Reading the interface of a minibinder modelled on nitrogenase

The surface that the binder covers on this bacterial nitrogenase consists of an exposed β-strand and the largely hydrophobic helix faces beside it, with polar and charged residues around the rim. The binder is an 80-residue miniprotein. All structures and binding outcomes here come from computer prediction, and none has been measured in an experiment.

The target sequence, which may be just one domain of the protein, is: MCFFVAVFAANNIARGVLKYAHSGGVRLGGLICNSRKVDREVELIETLAKRLNTQMIHFVPRDNIVQHAELRRMTVNEYAPDSNQAKEYATLAEKIINNKNLAIPTPLEMDELEALLVEFGILDDDTKHADIIGKKAEEVPAT

The starting binder is: SFAEAAERLARDLGFVPPEDAARRPDRRAVVLPDVLLLGSERGIVMIIWPDDGSLTVSPERLARALDELIVDPAVLRRRQ

Structure prediction before any mutation:
């Protein structure tokens, strides 16, 4: 699953929030970037958030403790409650509770969203085609 | 109500409740009384809020929900 799919999904969520903003009393409070080790991911998500009329509340760095917890089929809080990562989630929860920046979002049009992803080098239509060709050429699949 | 709108929003977008996780394992929603968290491919979490800004959810409950969305969806205990 490519990172750009998550960005498209975020815009679709913003469209949904807009749809229910008045009748359902919902607002967009922000985005959290969970690091996928993608170049310029923080800058991209901050830019997307501003375009959506919201904020990036927090960036969660990649920490190996998450993978260790996953191998044991546990959450980080279950596996290592005193870890820095567990404290990070507690800090993030407090930031969310104290957040006063609530917004009716401004979703991007599809061409605007695609242009943003191309600017940051995230959209990889060529990579999608190359993956297909690579499998036919006996190259070992990346996944 | 917020809960009604949050559930409709999640369904409209194809995010699934835990009982349907097999259908969309990487599109998980955590519906809390006064906040909706939507996780997509564990890369971006969207936080959705009541328009009056009030939250009754405890910091501890919210931290666990965030943890569940960031760790592998399989840890939603439905499969454990």
């Amino acid at each position: 699953m490519c990172f750009f799919v998550a960005v498209f999904a975020a815009n679709n969520i913003a469209r949904g929030v807009l749809k229910y903003a008045h009748s359902g009393g919902v607002r967009l409070g922000g985005l959290i970037c969970n690091s996928r080790k993608v170049d310029r991911e923080v800058e991209l998500i901050e830019t997307l958030a501003k375009r959506l009329n919201t904020q990036m509340i927090h960036f969660v760095p990649r920490d190996n403790i998450v993978q260790h917890a996953e191998l044991r089929r546990m959450t980080v809080n279950e596996y290592a409650p005193d870890s820095n990562q567990a404290k990070e989630y507690a800090t993030l929860a407090e930031k969310i509770i104290n957040n006063k920046n609530l917004a009716i979002p401004t979703p991007l049009e599809m061409d605007e969203l695609e242009a943003l992803l191309v600017e940051f080098g995230i959209l990889d239509d060529d990579t999608k085609h190359a993956d297909i060709i690579g499998k036919k050429a006996e190259e070992v699949p990346a996944t | 109500s917020f809960a009604e709108a949050a559930e409709r929003l999640a369904r409209d977008l194809g995010f699934v409740p835990p009982e349907d996780a097999a259908r969309r394992p990487d599109r998980r929603a955590v519906v809390l009384p006064d906040v909706l968290l939507l996780g997509s491919e564990r890369g971006i979490v969207m936080i959705i809020w009541p328009d009056d800004g009030s939250l009754t959810v405890s910091p501890e409950r919210l931290a666990r929900a965030l943890d569940e969305l960031i760790v592998d969806p399989a840890v939603l205990r439905r499969r454990q």

The binder's third strand pairs, backbone to backbone, with the target's Gly25 to Asn34. Its first helix lies along the target helix bearing Ile13, Val17 and Tyr20, and its second rests against the target's Tyr89 to Ile97. Each step alters the baseline, meaning the best design so far, and every changed residue belongs to the binder.

The first step changes Arg42 to Lys and Val75 to Ala. Predicted affinity for the target is maintained. Arg42, in the loop before the third strand, forms a salt bridge with target Glu70 and a backbone hydrogen bond to target Asn34, but sits near the like-charged target Arg36. Lysine trades all this for packing on target Cys2 and Ala6. In the third helix, position 75 switches from target Arg73 to Glu70. Gains and losses may cancel, and the baseline stays.

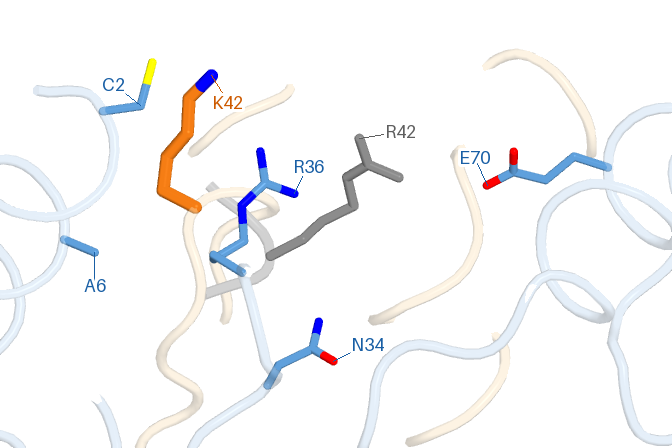
Arg42 to Lys near target Cys2, Ala6, Asn34, Arg36 and Glu70, with the old side chain gray, the new one orange and target residues blue. Throughout, dashed lines are the polar contacts of just the one model drawn; the text follows the consensus of the predictions, so the two can differ.

Next, Arg8 goes to Phe and Asp72 to His. This variant is predicted to bind on par with the baseline. In the first helix, phenylalanine rests on target Tyr20 as arginine does. Asp72, in the third helix, has a backbone hydrogen bond to target Glu70 but also crowds its negative charge, whereas histidine makes no lasting contact. The pose shifts, and binder Asp12 loses its hydrogen bond to target Tyr20. Neither change is kept.

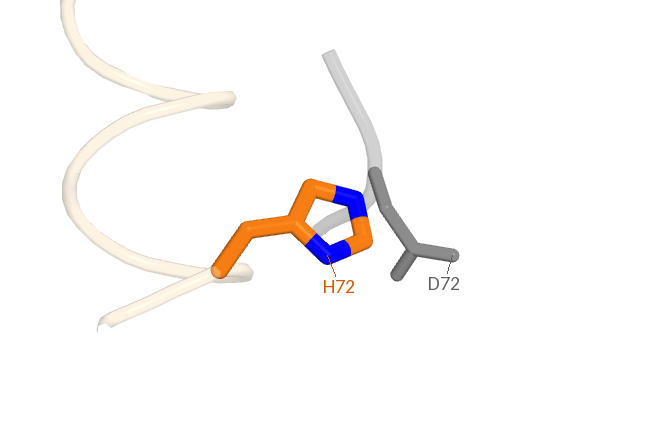
Asp72 to His, with the old binder overlaid on the new pose and no target residue near enough to draw.

Changing Arg8 to Trp and Leu9 to Ile is expected to leave the complex about as stable. Tryptophan also lies against target Tyr20. Isoleucine keeps leucine's contacts with target Gly16 and Tyr20 while exchanging Val17 for Val26, so the patch stays under a hydrophobic side chain. The baseline stands.

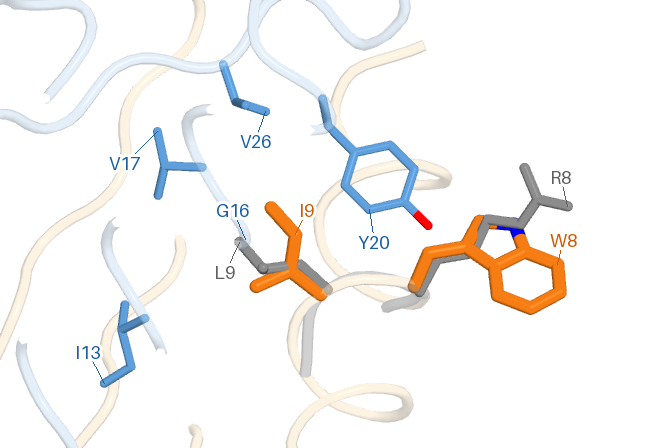
Leu9 to Ile and Arg8 to Trp beside target Ile13, Gly16, Val17, Tyr20 and Val26.

With Asp26 to Glu and Asp72 to Glu, the target is predicted to associate as readily as with the baseline. Loop position 26 has no stable target contact either way. Glu72 disengages from target Glu70, and binder Val75 leaves target Arg73. The contacts of Asp72 again look dispensable, perhaps because charge repulsion offsets them. The pair is set aside.

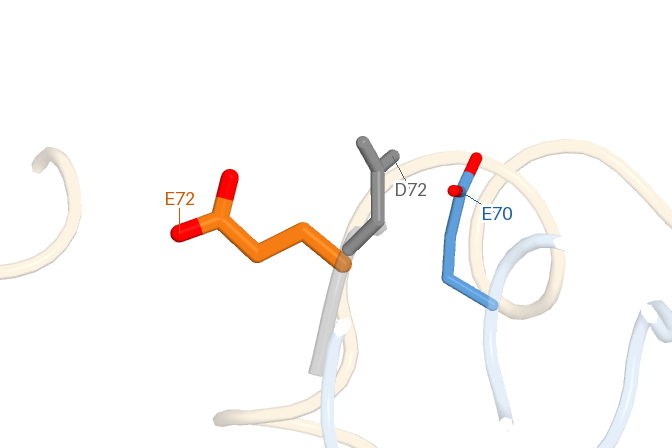
Asp72 to Glu near target Glu70.

The next step combines Leu13 to Phe, Ser58 to Met and Val71 to Leu. Predicted affinity falls sharply, and the binder can no longer be placed reliably. In the baseline, Leu13 of the first helix sits on target Ile13. Among the loop residues, Ser58 grazes target Ile97 and Val71 meets target Glu70 and Thr75. Each replacement is larger, so crowding is plausible, but no single change can be blamed. All are discarded.

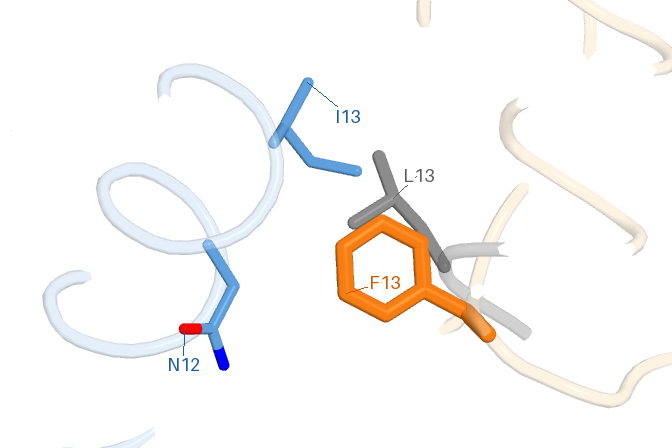
Leu13 to Phe beside target Asn12 and Ile13.

The Asp67 to Phe variant is expected to match the baseline in binding. From the second helix, aspartate hydrogen bonds to the backbone of target Val76 and Asn77 and touches Thr75 and Tyr89. Phenylalanine cannot make those bonds and instead packs against target Tyr79 and Tyr89, while a few contacts elsewhere slip. Aromatic packing seems to compensate for the polar anchor without surpassing it, and Asp67 stays.

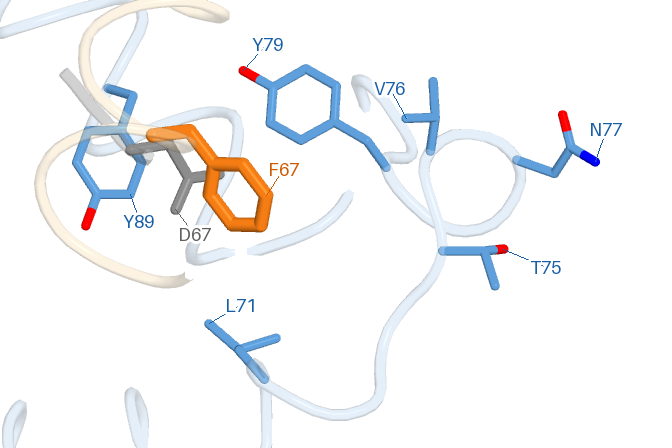
Asp67 to Phe among target Leu71, Thr75, Val76, Asn77, Tyr79 and Tyr89.

Together, Leu9 to Val, Leu13 to Ser and Ile70 to Trp are expected to make little difference to the complex. Valine retains leucine's partners and adds target Ile13, which Ser13 also still touches. At the end of the second helix, tryptophan meets target Asn34 and Tyr89 just as isoleucine does. Very different sizes thus fit at positions 13 and 70, at least in this combination. The baseline is unchanged.

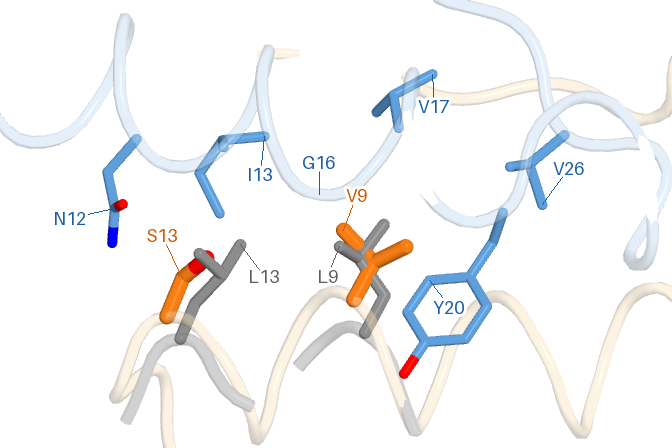
Leu9 to Val and Leu13 to Ser against target Asn12, Ile13, Gly16, Val17, Tyr20 and Val26.

After Pro50 to Glu and Pro59 to Tyr, modelled association is far poorer, and no dependable binding arrangement emerges. Pro50 ends the third strand and only brushes target Gly25 and Leu102. Pro59 sits early in the second helix against target Glu94 and Ile97. Proline restricts the backbone, so either replacement might disturb the fold, and tyrosine may also be too bulky. Both are dropped.

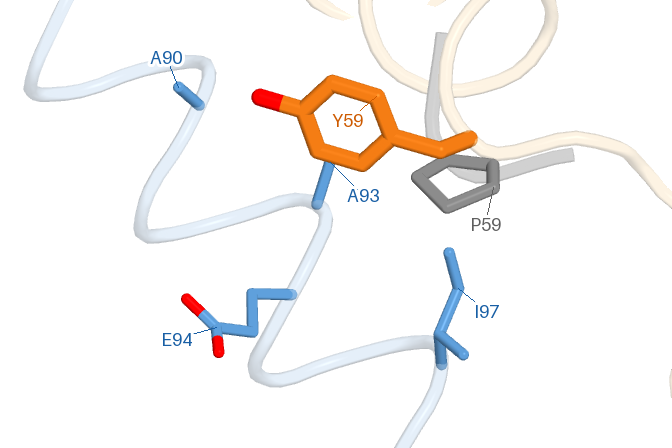
Pro59 to Tyr beside target Ala90, Ala93, Glu94 and Ile97.

For Pro50 to Arg alone, computed affinity holds steady. Arginine has the same marginal contact with target Gly25 and Leu102, so proline is apparently not essential here. That points suspicion for the previous result toward Tyr59, although Glu50 carries the opposite charge to arginine and is not cleared. Pro50 remains.

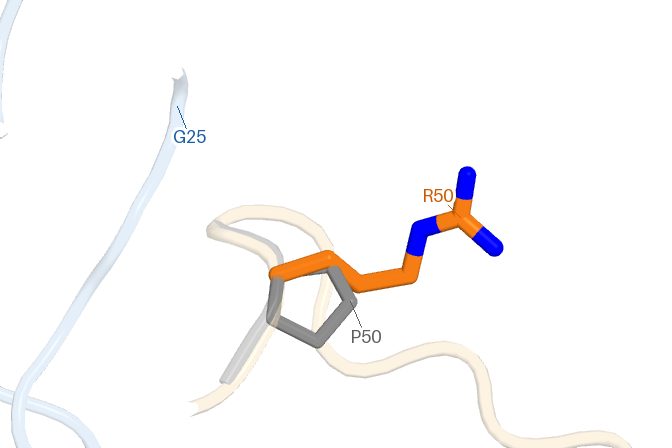
Pro50 to Arg near target Gly25.

The following step changes Ile47 to Phe and Pro73 to Ala. This variant is predicted to bind more strongly than the baseline. Position 47, midway along the third strand, keeps its backbone hydrogen bonds to target Gly29 and Gly30. Isoleucine packs on target Ile32 and Ile96. The ring keeps Ile96, leaves Ile32, spreads over both glycines and reaches target Ile57 and Asn99. Glycines have no side chain, leaving room that a flat ring can fill. Position 73, in the third helix, makes no persistent contact either way, so Phe47 is the likelier cause, though it is not tested alone. Both changes enter the baseline.

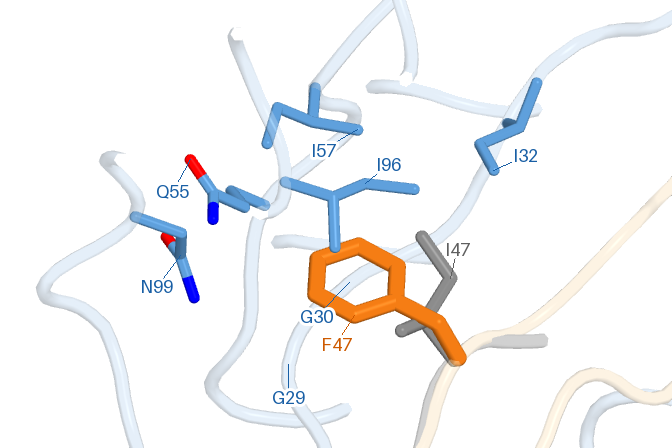
Ile47 to Phe among target Gly29, Gly30, Ile32, Gln55, Ile57, Ile96 and Asn99.

Arg8 to Ala is expected to leave the strength of this new complex unchanged. Even alanine touches target Tyr20, suggesting that arginine's length and charge contribute little. The baseline keeps Arg8.

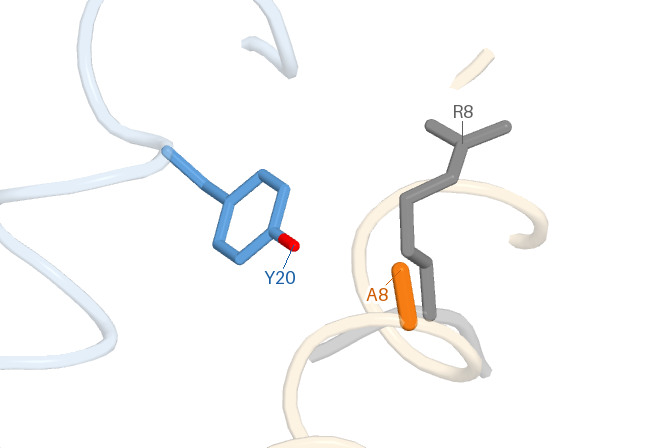
Arg8 to Ala beside target Tyr20.

With Gly43 to Asn, Met46 to Gln and Ile48 to Leu, all in the third strand, the target is predicted to associate more readily. Asn43 preserves glycine's backbone pairing with target Asn34, adds a hydrogen bond to that residue's backbone, and touches target Phe3, Ala6 and Arg36. Gln46 retains methionine's packing on target Ala10, Ile13, Leu28 and Leu31 and hydrogen bonds to the Ala10 backbone, which may repay the cost of placing an amide in greasy surroundings. Leu48 adds target Leu28 to the existing contacts with Val17 and Val26. Their separate contributions are unknown, and all three are carried forward.

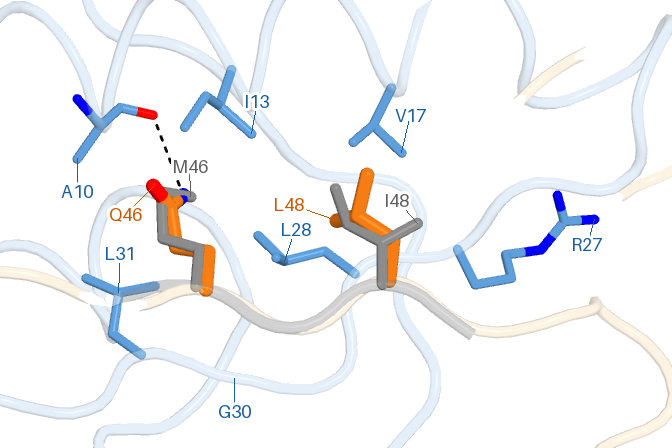
Met46 to Gln and Ile48 to Leu against target Ala10, Ile13, Val17, Arg27, Leu28, Gly30 and Leu31.

Next, Trp49 goes to Leu, and predicted affinity increases. This strand position keeps its backbone pairing with target Arg27 and its packing on target Leu102, but loses target Asn99. Meanwhile, binder Phe47 gains contact with target Ile32. Alternate residues of a strand point the same way, so a smaller side chain at 49 may let the ring at 47 settle better. Leu49 joins the baseline.

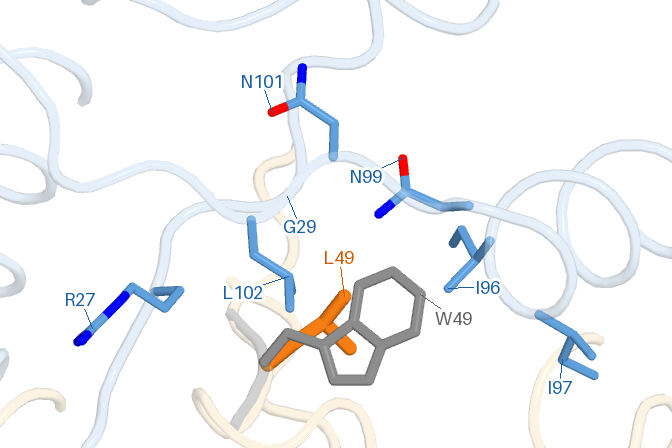
Trp49 to Leu near target Arg27, Gly29, Ile96, Ile97, Asn99, Asn101 and Leu102.

A variant with Arg8 to Ser, Leu13 to Arg and Leu62 to Tyr is predicted to bind more weakly than the baseline. Ser8 still touches target Tyr20. Arg13 hydrogen bonds to the backbone of target Asn12 but gives up leucine's packing on target Ile13. Tyr62, in the second helix, keeps target Ala93, Ile96 and Ile97 as partners, yet brings a larger ring and a hydroxyl to a nonpolar patch. Given the tolerance of position 8, the other two are likelier culprits. None is kept.

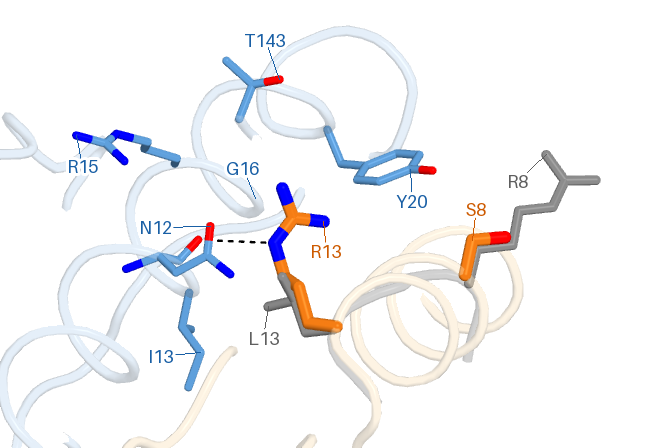
Leu13 to Arg and Arg8 to Ser beside target Asn12, Ile13, Arg15, Gly16, Tyr20 and Thr143.

Asp12 to Glu is expected neither to strengthen nor to weaken the complex. Either acid, projecting from the first helix, forms a salt bridge with target Lys19 and a hydrogen bond to target Tyr20. Glutamate also packs on that tyrosine, while binder Arg8 leaves it, seemingly an even trade. Asp12 stays.

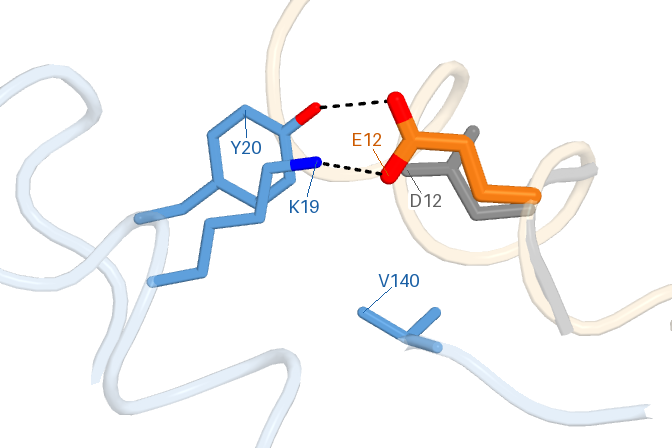
Asp12 to Glu near target Lys19, Tyr20 and Val140.

With Leu9 to Glu, the modelled binder associates less readily. Glutamate still touches target Gly16 and Tyr20 but loses Val17. Its neighbors loosen too: binder Ala5 leaves target Gly24, Arg8 leaves target Tyr20, and Asp12 loses its salt bridge to target Lys19. Since isoleucine is tolerated despite also losing Val17, the likely problem is a charge on this hydrophobic patch. Leu9 is retained.

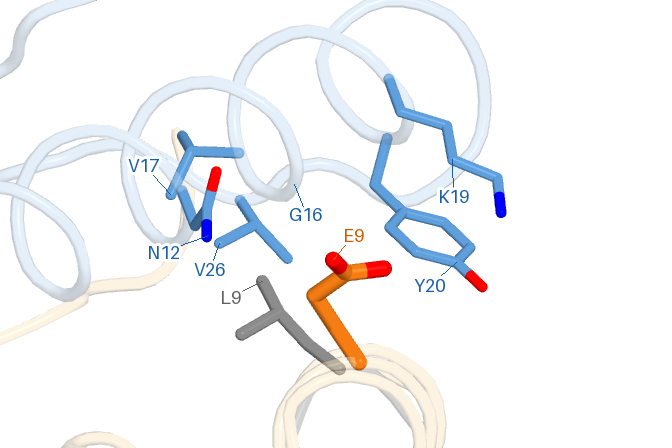
Leu9 to Glu against target Asn12, Gly16, Val17, Lys19, Tyr20 and Val26.

For Leu62 to Met with Glu68 to Thr, predicted affinity is maintained. Methionine, flexible and nonpolar, covers target Ala93, Ile96 and Ile97 as leucine does. Glu68, also in the second helix, only skims target Thr75, so threonine's lack of a steady contact probably costs little. The baseline stands.

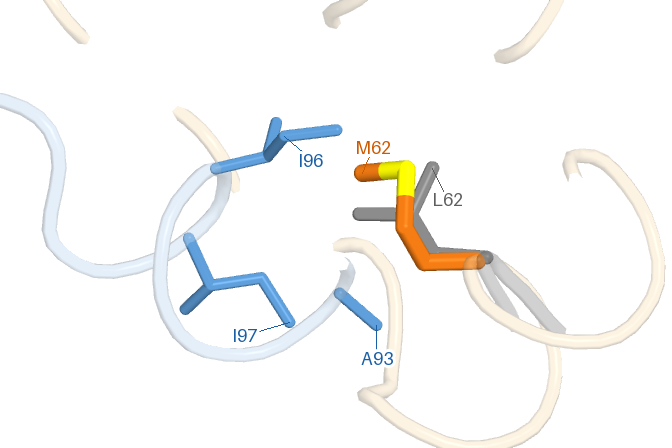
Leu62 to Met against target Ala93, Ile96 and Ile97.

The best design overall carries Gly43 to Asn, Met46 to Gln, Ile47 to Phe, Ile48 to Leu, Trp49 to Leu and Pro73 to Ala. It is predicted to bind far better than the starting design, with a confidently modelled interface.

Its sequence is: SFAEAAERLARDLGFVPPEDAARRPDRRAVVLPDVLLLGSERNIVQFLLPDDGSLTVSPERLARALDELIVDAAVLRRRQ

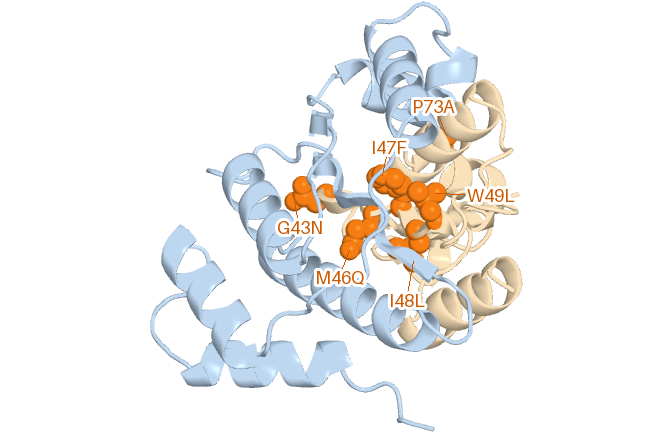
The whole final complex, with the target pale blue, the binder pale orange and side chains that differ from the start as orange spheres.

For this target, the predictions favor a binder strand that pairs with the exposed target strand and fits its side chains to the surface alongside. Every improving step involves that strand. The preferred set is an aromatic ring at binder position 47 over target Gly29 and Gly30, leucine rather than tryptophan beside it at 49, leucine at 48, and amides at 43 and 46 that reach target backbone. Of these, only Leu49 is tested alone.

On the flanking helices, the predictions favor aliphatic side chains at binder position 9, near target Val17 and Tyr20, and leucine or methionine at 62, against target Ala93, Ile96 and Ile97. Either acid at 12 pairs with target Lys19, and 67 accepts aspartate or phenylalanine. Positions 8 and 72 appear permissive. The clearest thing to avoid is a negative charge at 9. Bulky residues at 13 and 59, tyrosine at 62, and the enlargements at 58 and 71 also deserve caution, as does glutamate at 50, though each appears only alongside other changes.